The target is a thioredoxin domain-containing protein from Cercospora.

Target sequence (residues cited without a prefix): MAVELENKKQYDELIASTPTVIVFAHANYTANSRTFKSHFNSVAEEKSADGKVAFAWYDAFDADDVNAELVVRTFPAYFVFQDGKRTKSVLSSLANPKQLDADVAELVG

Starting antibody Fv (H: for heavy, L: for light, each chain numbered sequentially): VH: EVQLVQSGAEVKKPGSSVKVSCKASGYTFTDYIMNWVRQAPGQGLEWMGEIFPKKNRTFYAQKFQGRVTITADKSTSTAYMELSSLRSEDTAVYYCARVELDENDLQYMAYWGQGTTVTVSS VL: DIQMTQSPSSLSASVGDRVTITCRISENAGNNLAWYQQKPGKAPKLLIYAASNLEDGVPSRFSGSGSGTDFTLTISSLQPEDFATYYCQHDSASTVTFGQGTKLEIK

Co-folded model of the target and the binder:
């Protein structure tokens, strides 16, 4: 149940209206970003029903305005927002399936 | 075999611009990010920016934002770095380097051009 | 602002010595660190990527270790061709940063 953000308006609205959000920056040209996207979507399907964390992603080469806000040049990357504030940035080699699982468990638990 | 061949040495006056070329061969030029890195005499390495030719996507180091322009010509497999408003501290060897991705998409540079010396003097 | 500090800035050593060079990064880099060797007048040469992976064609006397903020390049038995300057490099989501370099000279 991950939401694709197509533009900055959708990004701003989600961050403002949702207590806890994870936003994943995707670029299709890297294998790890494609693999992470599959895992991210699986976690979103499993954990969205708890109602505690919303899951969103964007294509950094399509949603230019979102990526200009987050300024991501290496992929994958994800960010945690709580009450409209970015509380965590997980970048480069640290943005992997195990790290996502740990962060989600902390946020849900 | 991967080769990156850069343009020849340049001598420039302060306030002018320089454009260095990097011609790539032995691989699919548009599939790899190209970095530009410089080294002042007796100093360390300094990243200037990058281009992904397939998407024409650039990123510049904050220090060079507004003075550097990185471009690519897909038809000639050539990357360019242009630095404007030159000052004496821009005297350096300028390198292009192809970005490699490991299995976890960590970036590193295994292939470098031979370097282009740019001297800025009055 | 990512800061990378190599230690030492320079050292003198003899052929056959074991040498260690360290790189400290101001953020958690995981294993996202590479090591380069550079000889005067030449482009840098990749030695190690992803903290510990030896690049093809690099002698096995070179090794890398560490994760997070502290990384080490080790040369187990110096050879004459190893006298050079060594750089660490980190690739973050916002920038690419090099350490200031470590110059290794003949004692």

All structures here are computer models, and every effect on binding is a prediction from scoring their interfaces, not a measurement.

Problem 1. With the starting design as the baseline, what does H:K55I/H:D105Y do in CDR-H2 and CDR-H3?

Solution. The pair is expected to hurt. In the baseline, H:K55 rests against F61, while H:D105 hydrogen-bonds to T30 and the backbone of N32. The variant cannot be placed reliably on the target. A bulky tyrosine may be a poor replacement for that small polar anchor, but either substitution could be responsible.

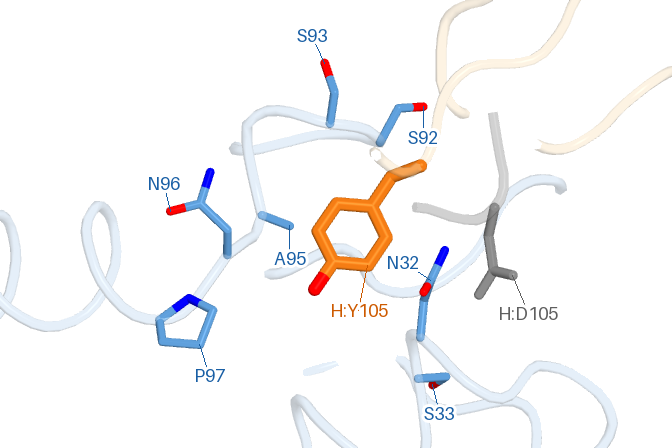
H:D105Y near N32, S33, S92 and S93, with the old side chain gray, the new one orange and target residues blue. The close-ups each come from a single predicted structure, whose polar contacts are dashed; the description keeps to bonds found in a majority of the models.

Problem 2. How does L:N31T, in CDR-L1, fare?

Solution. It is predicted to be neutral. The asparagine only grazes S93 and the threonine makes no lasting contact, so there seems to be little to lose. The baseline stays.

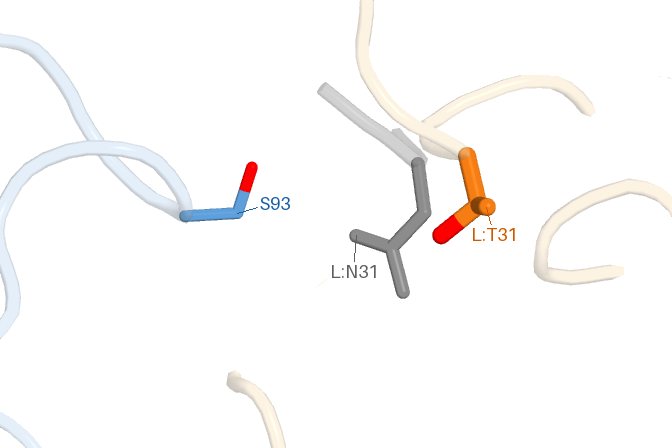
L:N31T with target residue S93.

Problem 3. What follows from H:Y32H/H:Q107R, in CDR-H1 and CDR-H3?

Solution. Predicted binding hardly changes, and neither substitution is kept. Position H:32 stays off the target with either side chain. H:Q107 hydrogen-bonds to R73, whereas the arginine bonds to Y29 and the R73 backbone and leans on T74. It also puts a positive charge beside R73, which may cancel those gains.

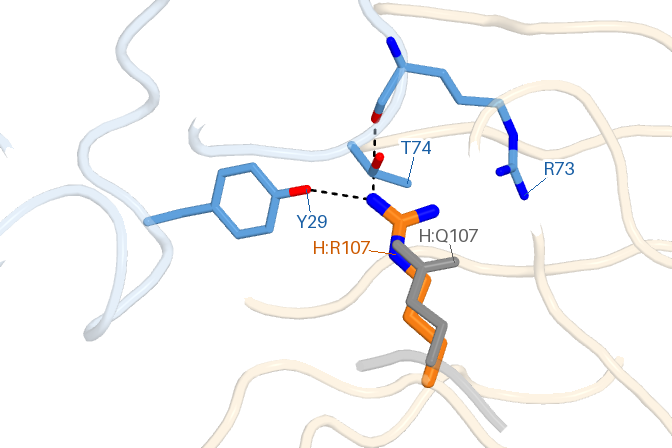
H:Q107R with Y29, R73 and T74.

Problem 4. What is the effect of H:F52Q/L:N32Y, in CDR-H2 and CDR-L1?

Solution. The predicted effect is negative. H:F52 lies against the rings of Y29 and F61, and L:N32 just brushes S92 and S93. With both replaced, no dependable binding mode emerges. Losing the aromatic packing is a plausible cause, though crowding by the new tyrosine could also contribute.

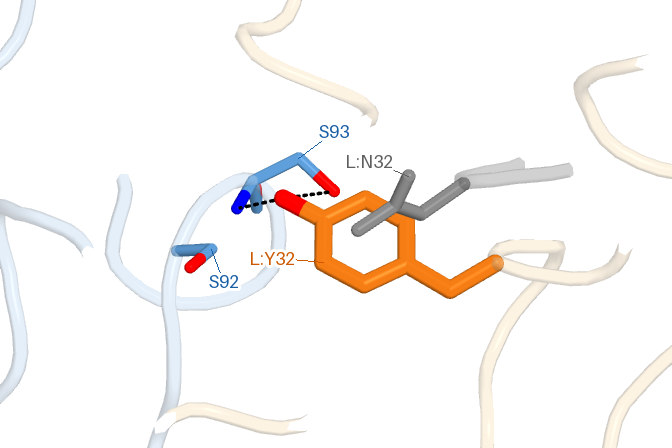
L:N32Y with S92 and S93.

Problem 5. How does L:G30Y, in CDR-L1, compare with the baseline?

Solution. It is inferior by the score. The glycine sits at the edge of S93 and L94, and with tyrosine the docking becomes uncertain. The loop may lack room for a ring, or may need a backbone shape that glycine adopts easily.

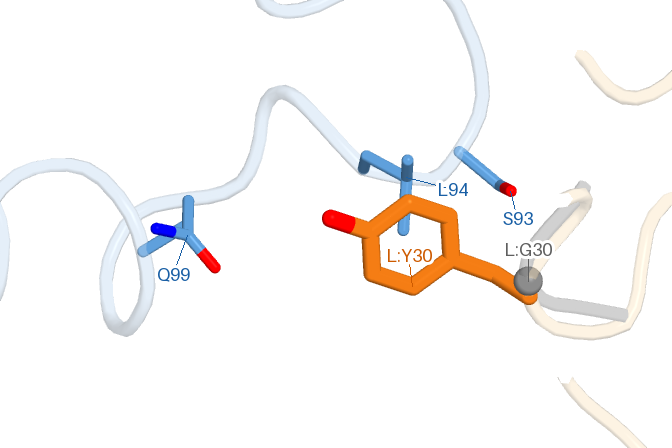
L:G30Y, overlaid on the baseline's pose, with S93, L94 and Q99.

Problem 6. What happens with H:L101N, in CDR-H3?

Solution. This substitution is predicted to diminish binding. The leucine has no persistent target contact, yet the asparagine variant fails to settle into a clear pose. Direct contacts do not explain this; perhaps the hydrophobic side chain supports the loop's shape.

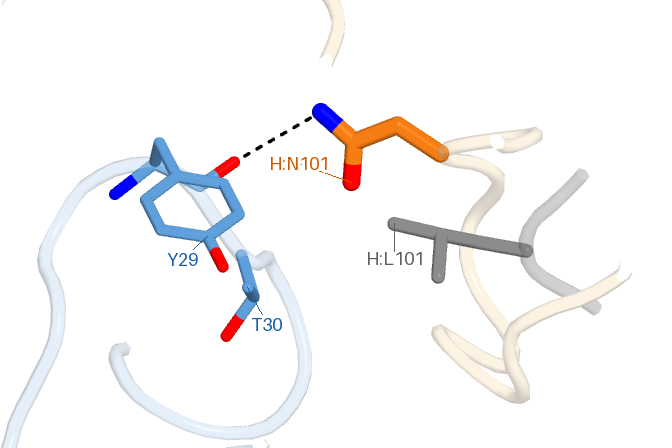
H:L101N with Y29 and T30.

Problem 7. What does H:K55Y/L:A93N do in CDR-H2 and CDR-L3?

Solution. It is predicted to boost binding greatly, and becomes the baseline. H:Y55 meets F61 as the lysine did, now with an aromatic ring. L:N93 preserves the alanine's backbone-to-backbone hydrogen bond with R73 and its packing against L91, and adds hydrogen bonds to T74 and the S92 backbone. The L:A29 backbone also gains a bond to S93. Both new side chains appear to suit their surroundings, but their shares of the gain cannot be separated.

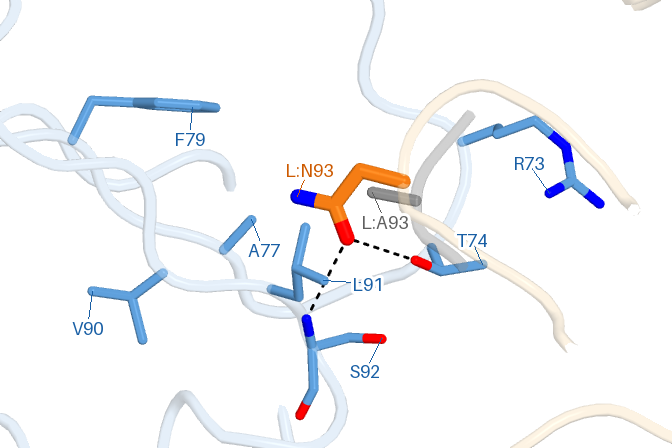
L:A93N with R73, T74, L91 and S92.

Problem 8. How does H:I33F/H:L101K, in CDR-H1 and CDR-H3, fare?

Solution. The pair is predicted to be strongly deleterious. Both old residues only skim Y29 in the current baseline. H:F33 now presses against it, H:K101 hydrogen-bonds to its backbone, and L:N93 reaches V72. However, H:L106 loses its packing on S93, and the bonds from H:Q107 to R73 and L:A29 to S93 disappear. Closer contact at Y29 may shift the antibody at the expense of the rest of the site.

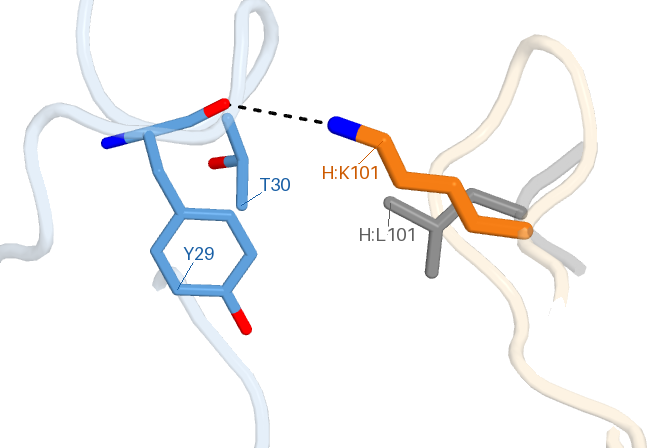
H:L101K with Y29 and T30.

Problem 9. What follows from H:Y55R/L:A29L, in CDR-H2 and CDR-L1?

Solution. These substitutions are expected to hurt. H:R55 keeps the tyrosine's contact with F61 and adds a salt bridge to D62. L:L29 touches L91, replacing the alanine's backbone bond to S93, and L:N28 comes away from L94. An exposed salt bridge may not repay the loss of the ring or the disturbance to CDR-L1.

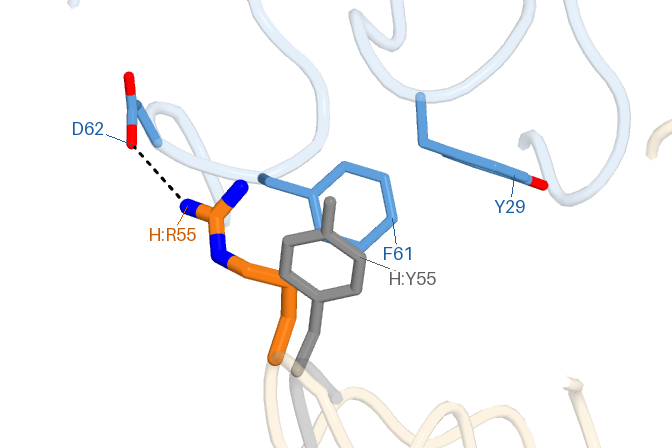
H:Y55R with Y29, F61 and D62.

Problem 10. What is the effect of L:N32D/L:D91N, in CDR-L1 and CDR-L3?

Solution. The predicted effect is positive, and both substitutions join the baseline. L:D91 gives up its salt bridge with R73, which the asparagine only grazes, and L:D32 touches S93 more lightly than L:N32 did. These weaker contacts do not account for the gain. The pair moves a negative charge without changing the total, and since H:E50 still pairs with R73, another acid there may be unnecessary.

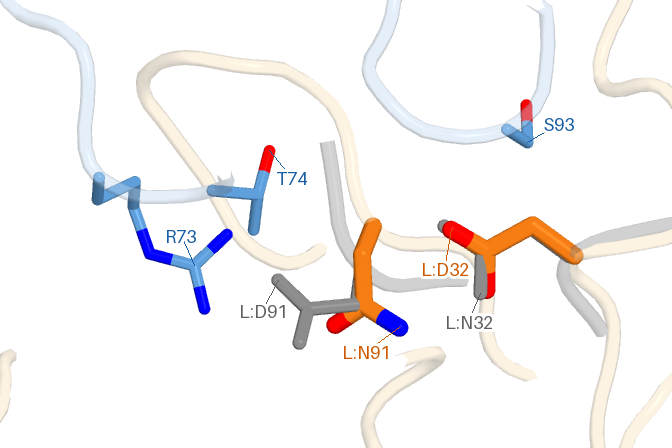
L:N32D/L:D91N with R73, T74 and S93.

Problem 11. What happens with H:N104W/L:N93G, in CDR-H3 and CDR-L3?

Solution. The pair is predicted to be neutral and is not carried forward. H:104 bonds to N32, and L:93 to R73, through backbone atoms, and both bonds survive. Glycine gives up the T74 hydrogen bond and the L91 packing, and L:E27 also leaves L91. New hydrogen bonds from the H:E103 backbone to N32 and from L:N31 to S93 may compensate.

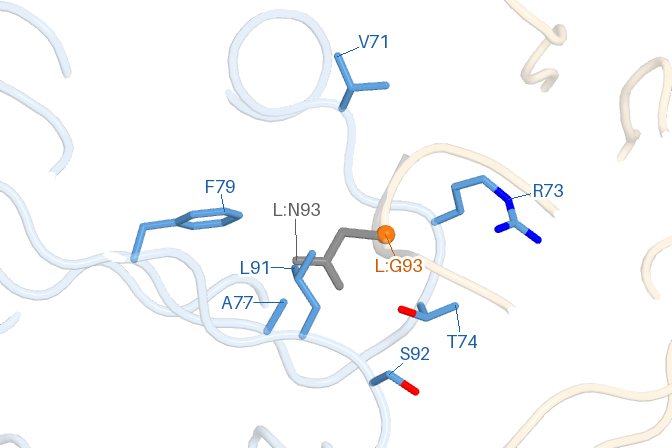
L:N93G with R73, T74, L91 and S92.

Problem 12. How does H:F59P, in CDR-H2, compare with the baseline?

Solution. The two are about level by the score, so the phenylalanine stays. Its ring spans V71, V72 and R73, while proline reaches only R73. Meanwhile H:Y55 picks up Y29 and the H:E103 backbone bonds to N32, which may offset the lost packing.

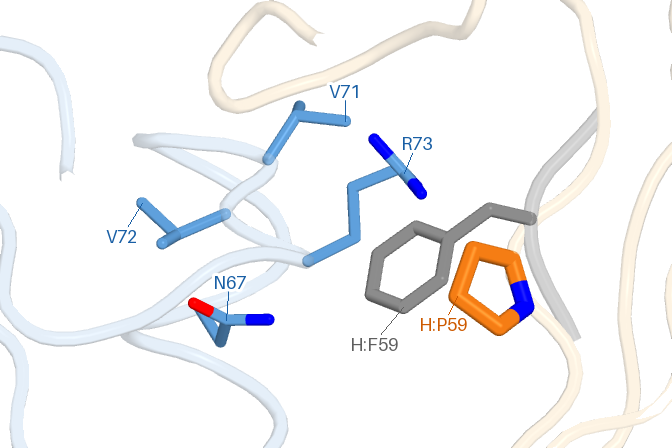
H:F59P with V71, V72 and R73.

Problem 13. What does H:Y108V do in CDR-H3?

Solution. It is expected to help, and enters the baseline. Neither tyrosine nor valine holds a contact with the target, and H:D105 actually loses a hydrogen bond to N32. The benefit is therefore presumably indirect, perhaps through how the smaller side chain lets the loop sit.

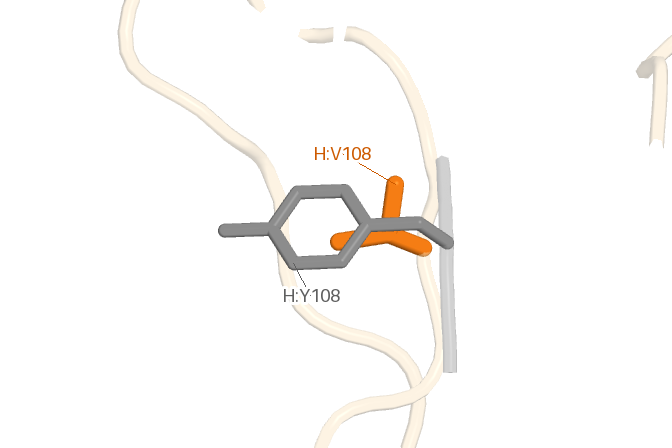
H:Y108V, with no target residue near enough to be drawn.

Problem 14. What follows from H:E50N/L:N93L, in CDR-H2 and CDR-L3?

Solution. Predicted binding is sharply diminished. In the baseline, H:E50 lies along R73 and forms a salt bridge with it, while L:N93 bonds to its backbone and packs against L91. The variant has no trustworthy pose. With L:D91 already gone, removing H:E50 plausibly leaves R73 without a countercharge, although the leucine may share the blame.

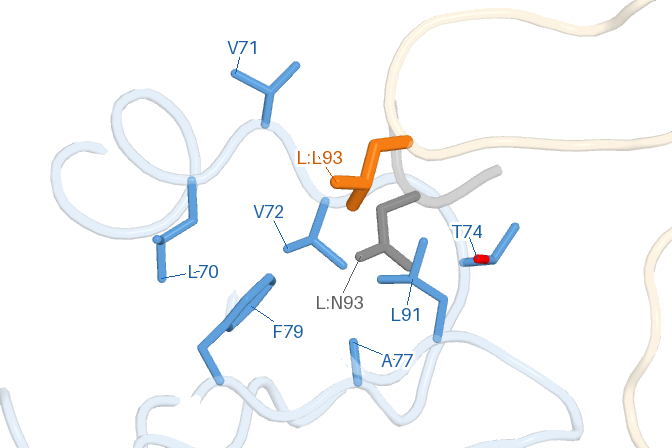
L:N93L with V71, V72, T74, F79 and L91.

Problem 15. How does L:N93Y, in CDR-L3, fare?

Solution. It is predicted to be deleterious, and the asparagine stays. Tyrosine retains the R73 backbone bond and the L91 contact, extends its packing to V72, F79 and S89, and adds a backbone bond to T74, as does L:S92. The richer contacts do not explain the decline; fitting so large a ring may strain the loop.

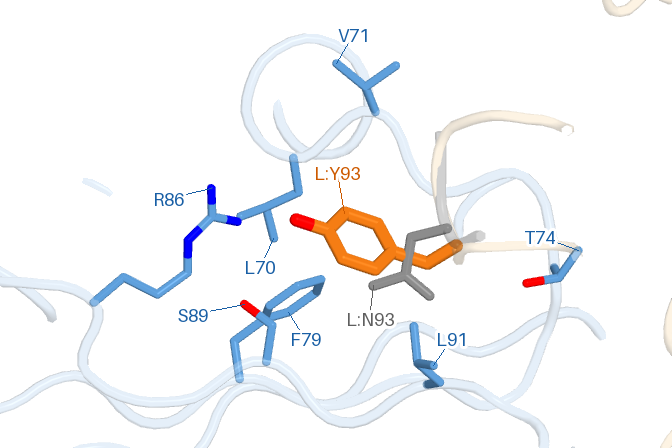
L:N93Y with V71, T74, F79, S89 and L91.

The best design is the baseline from step 13, carrying H:K55Y/H:Y108V/L:N32D/L:D91N/L:A93N. It is far superior to the start by the score, and its interface is modelled with confidence.

Final sequence: VH: EVQLVQSGAEVKKPGSSVKVSCKASGYTFTDYIMNWVRQAPGQGLEWMGEIFPKYNRTFYAQKFQGRVTITADKSTSTAYMELSSLRSEDTAVYYCARVELDENDLQVMAYWGQGTTVTVSS VL: DIQMTQSPSSLSASVGDRVTITCRISENAGNDLAWYQQKPGKAPKLLIYAASNLEDGVPSRFSGSGSGTDFTLTISSLQPEDFATYYCQHNSNSTVTFGQGTKLEIK

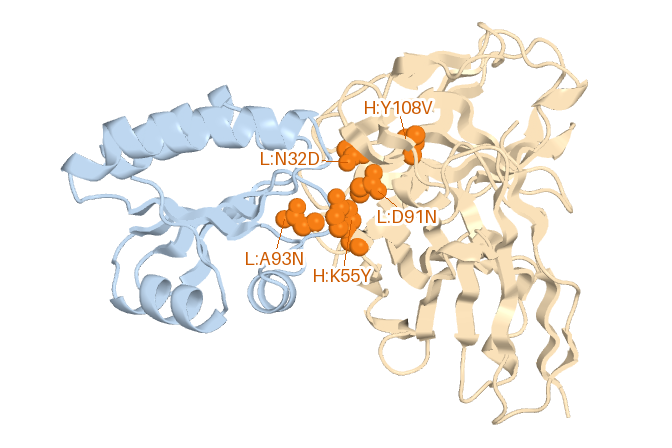
The final complex, with the target pale blue, the binder pale orange and side chains that differ from the start as orange spheres.

The predictions favor a binder built around the target's R73. An acid at H:50 supplies the countercharge, H:W47 and H:F59 pack against the arginine, H:Q107 hydrogen-bonds to it, and the backbone of L:S92, L:N93 and L:T95 holds it from the light-chain side. The acid at L:91 appears dispensable, at least when L:32 becomes aspartate.

At Y29 and F61, the favored partners are aromatic or hydrophobic: H:F52, H:Y55 and H:L101, with H:R57 nearby bridging to D64. The small acid H:D105 fits against T30 and N32, and H:L106 against S93. Along L91 to L94, the models favor a compact CDR-L1 that keeps L:A29 and L:G30, together with a modest side chain such as asparagine at L:93. Valine is preferred to tyrosine at H:108, away from the target.

The predictions argue against large rings at L:30 and L:93 and against polar replacements for H:L101. Removing H:E50, H:F52 or H:D105 also looks risky, though each was changed only as part of a pair. Added contacts alone are a poor guide, since several variants gain them and still fall in predicted binding.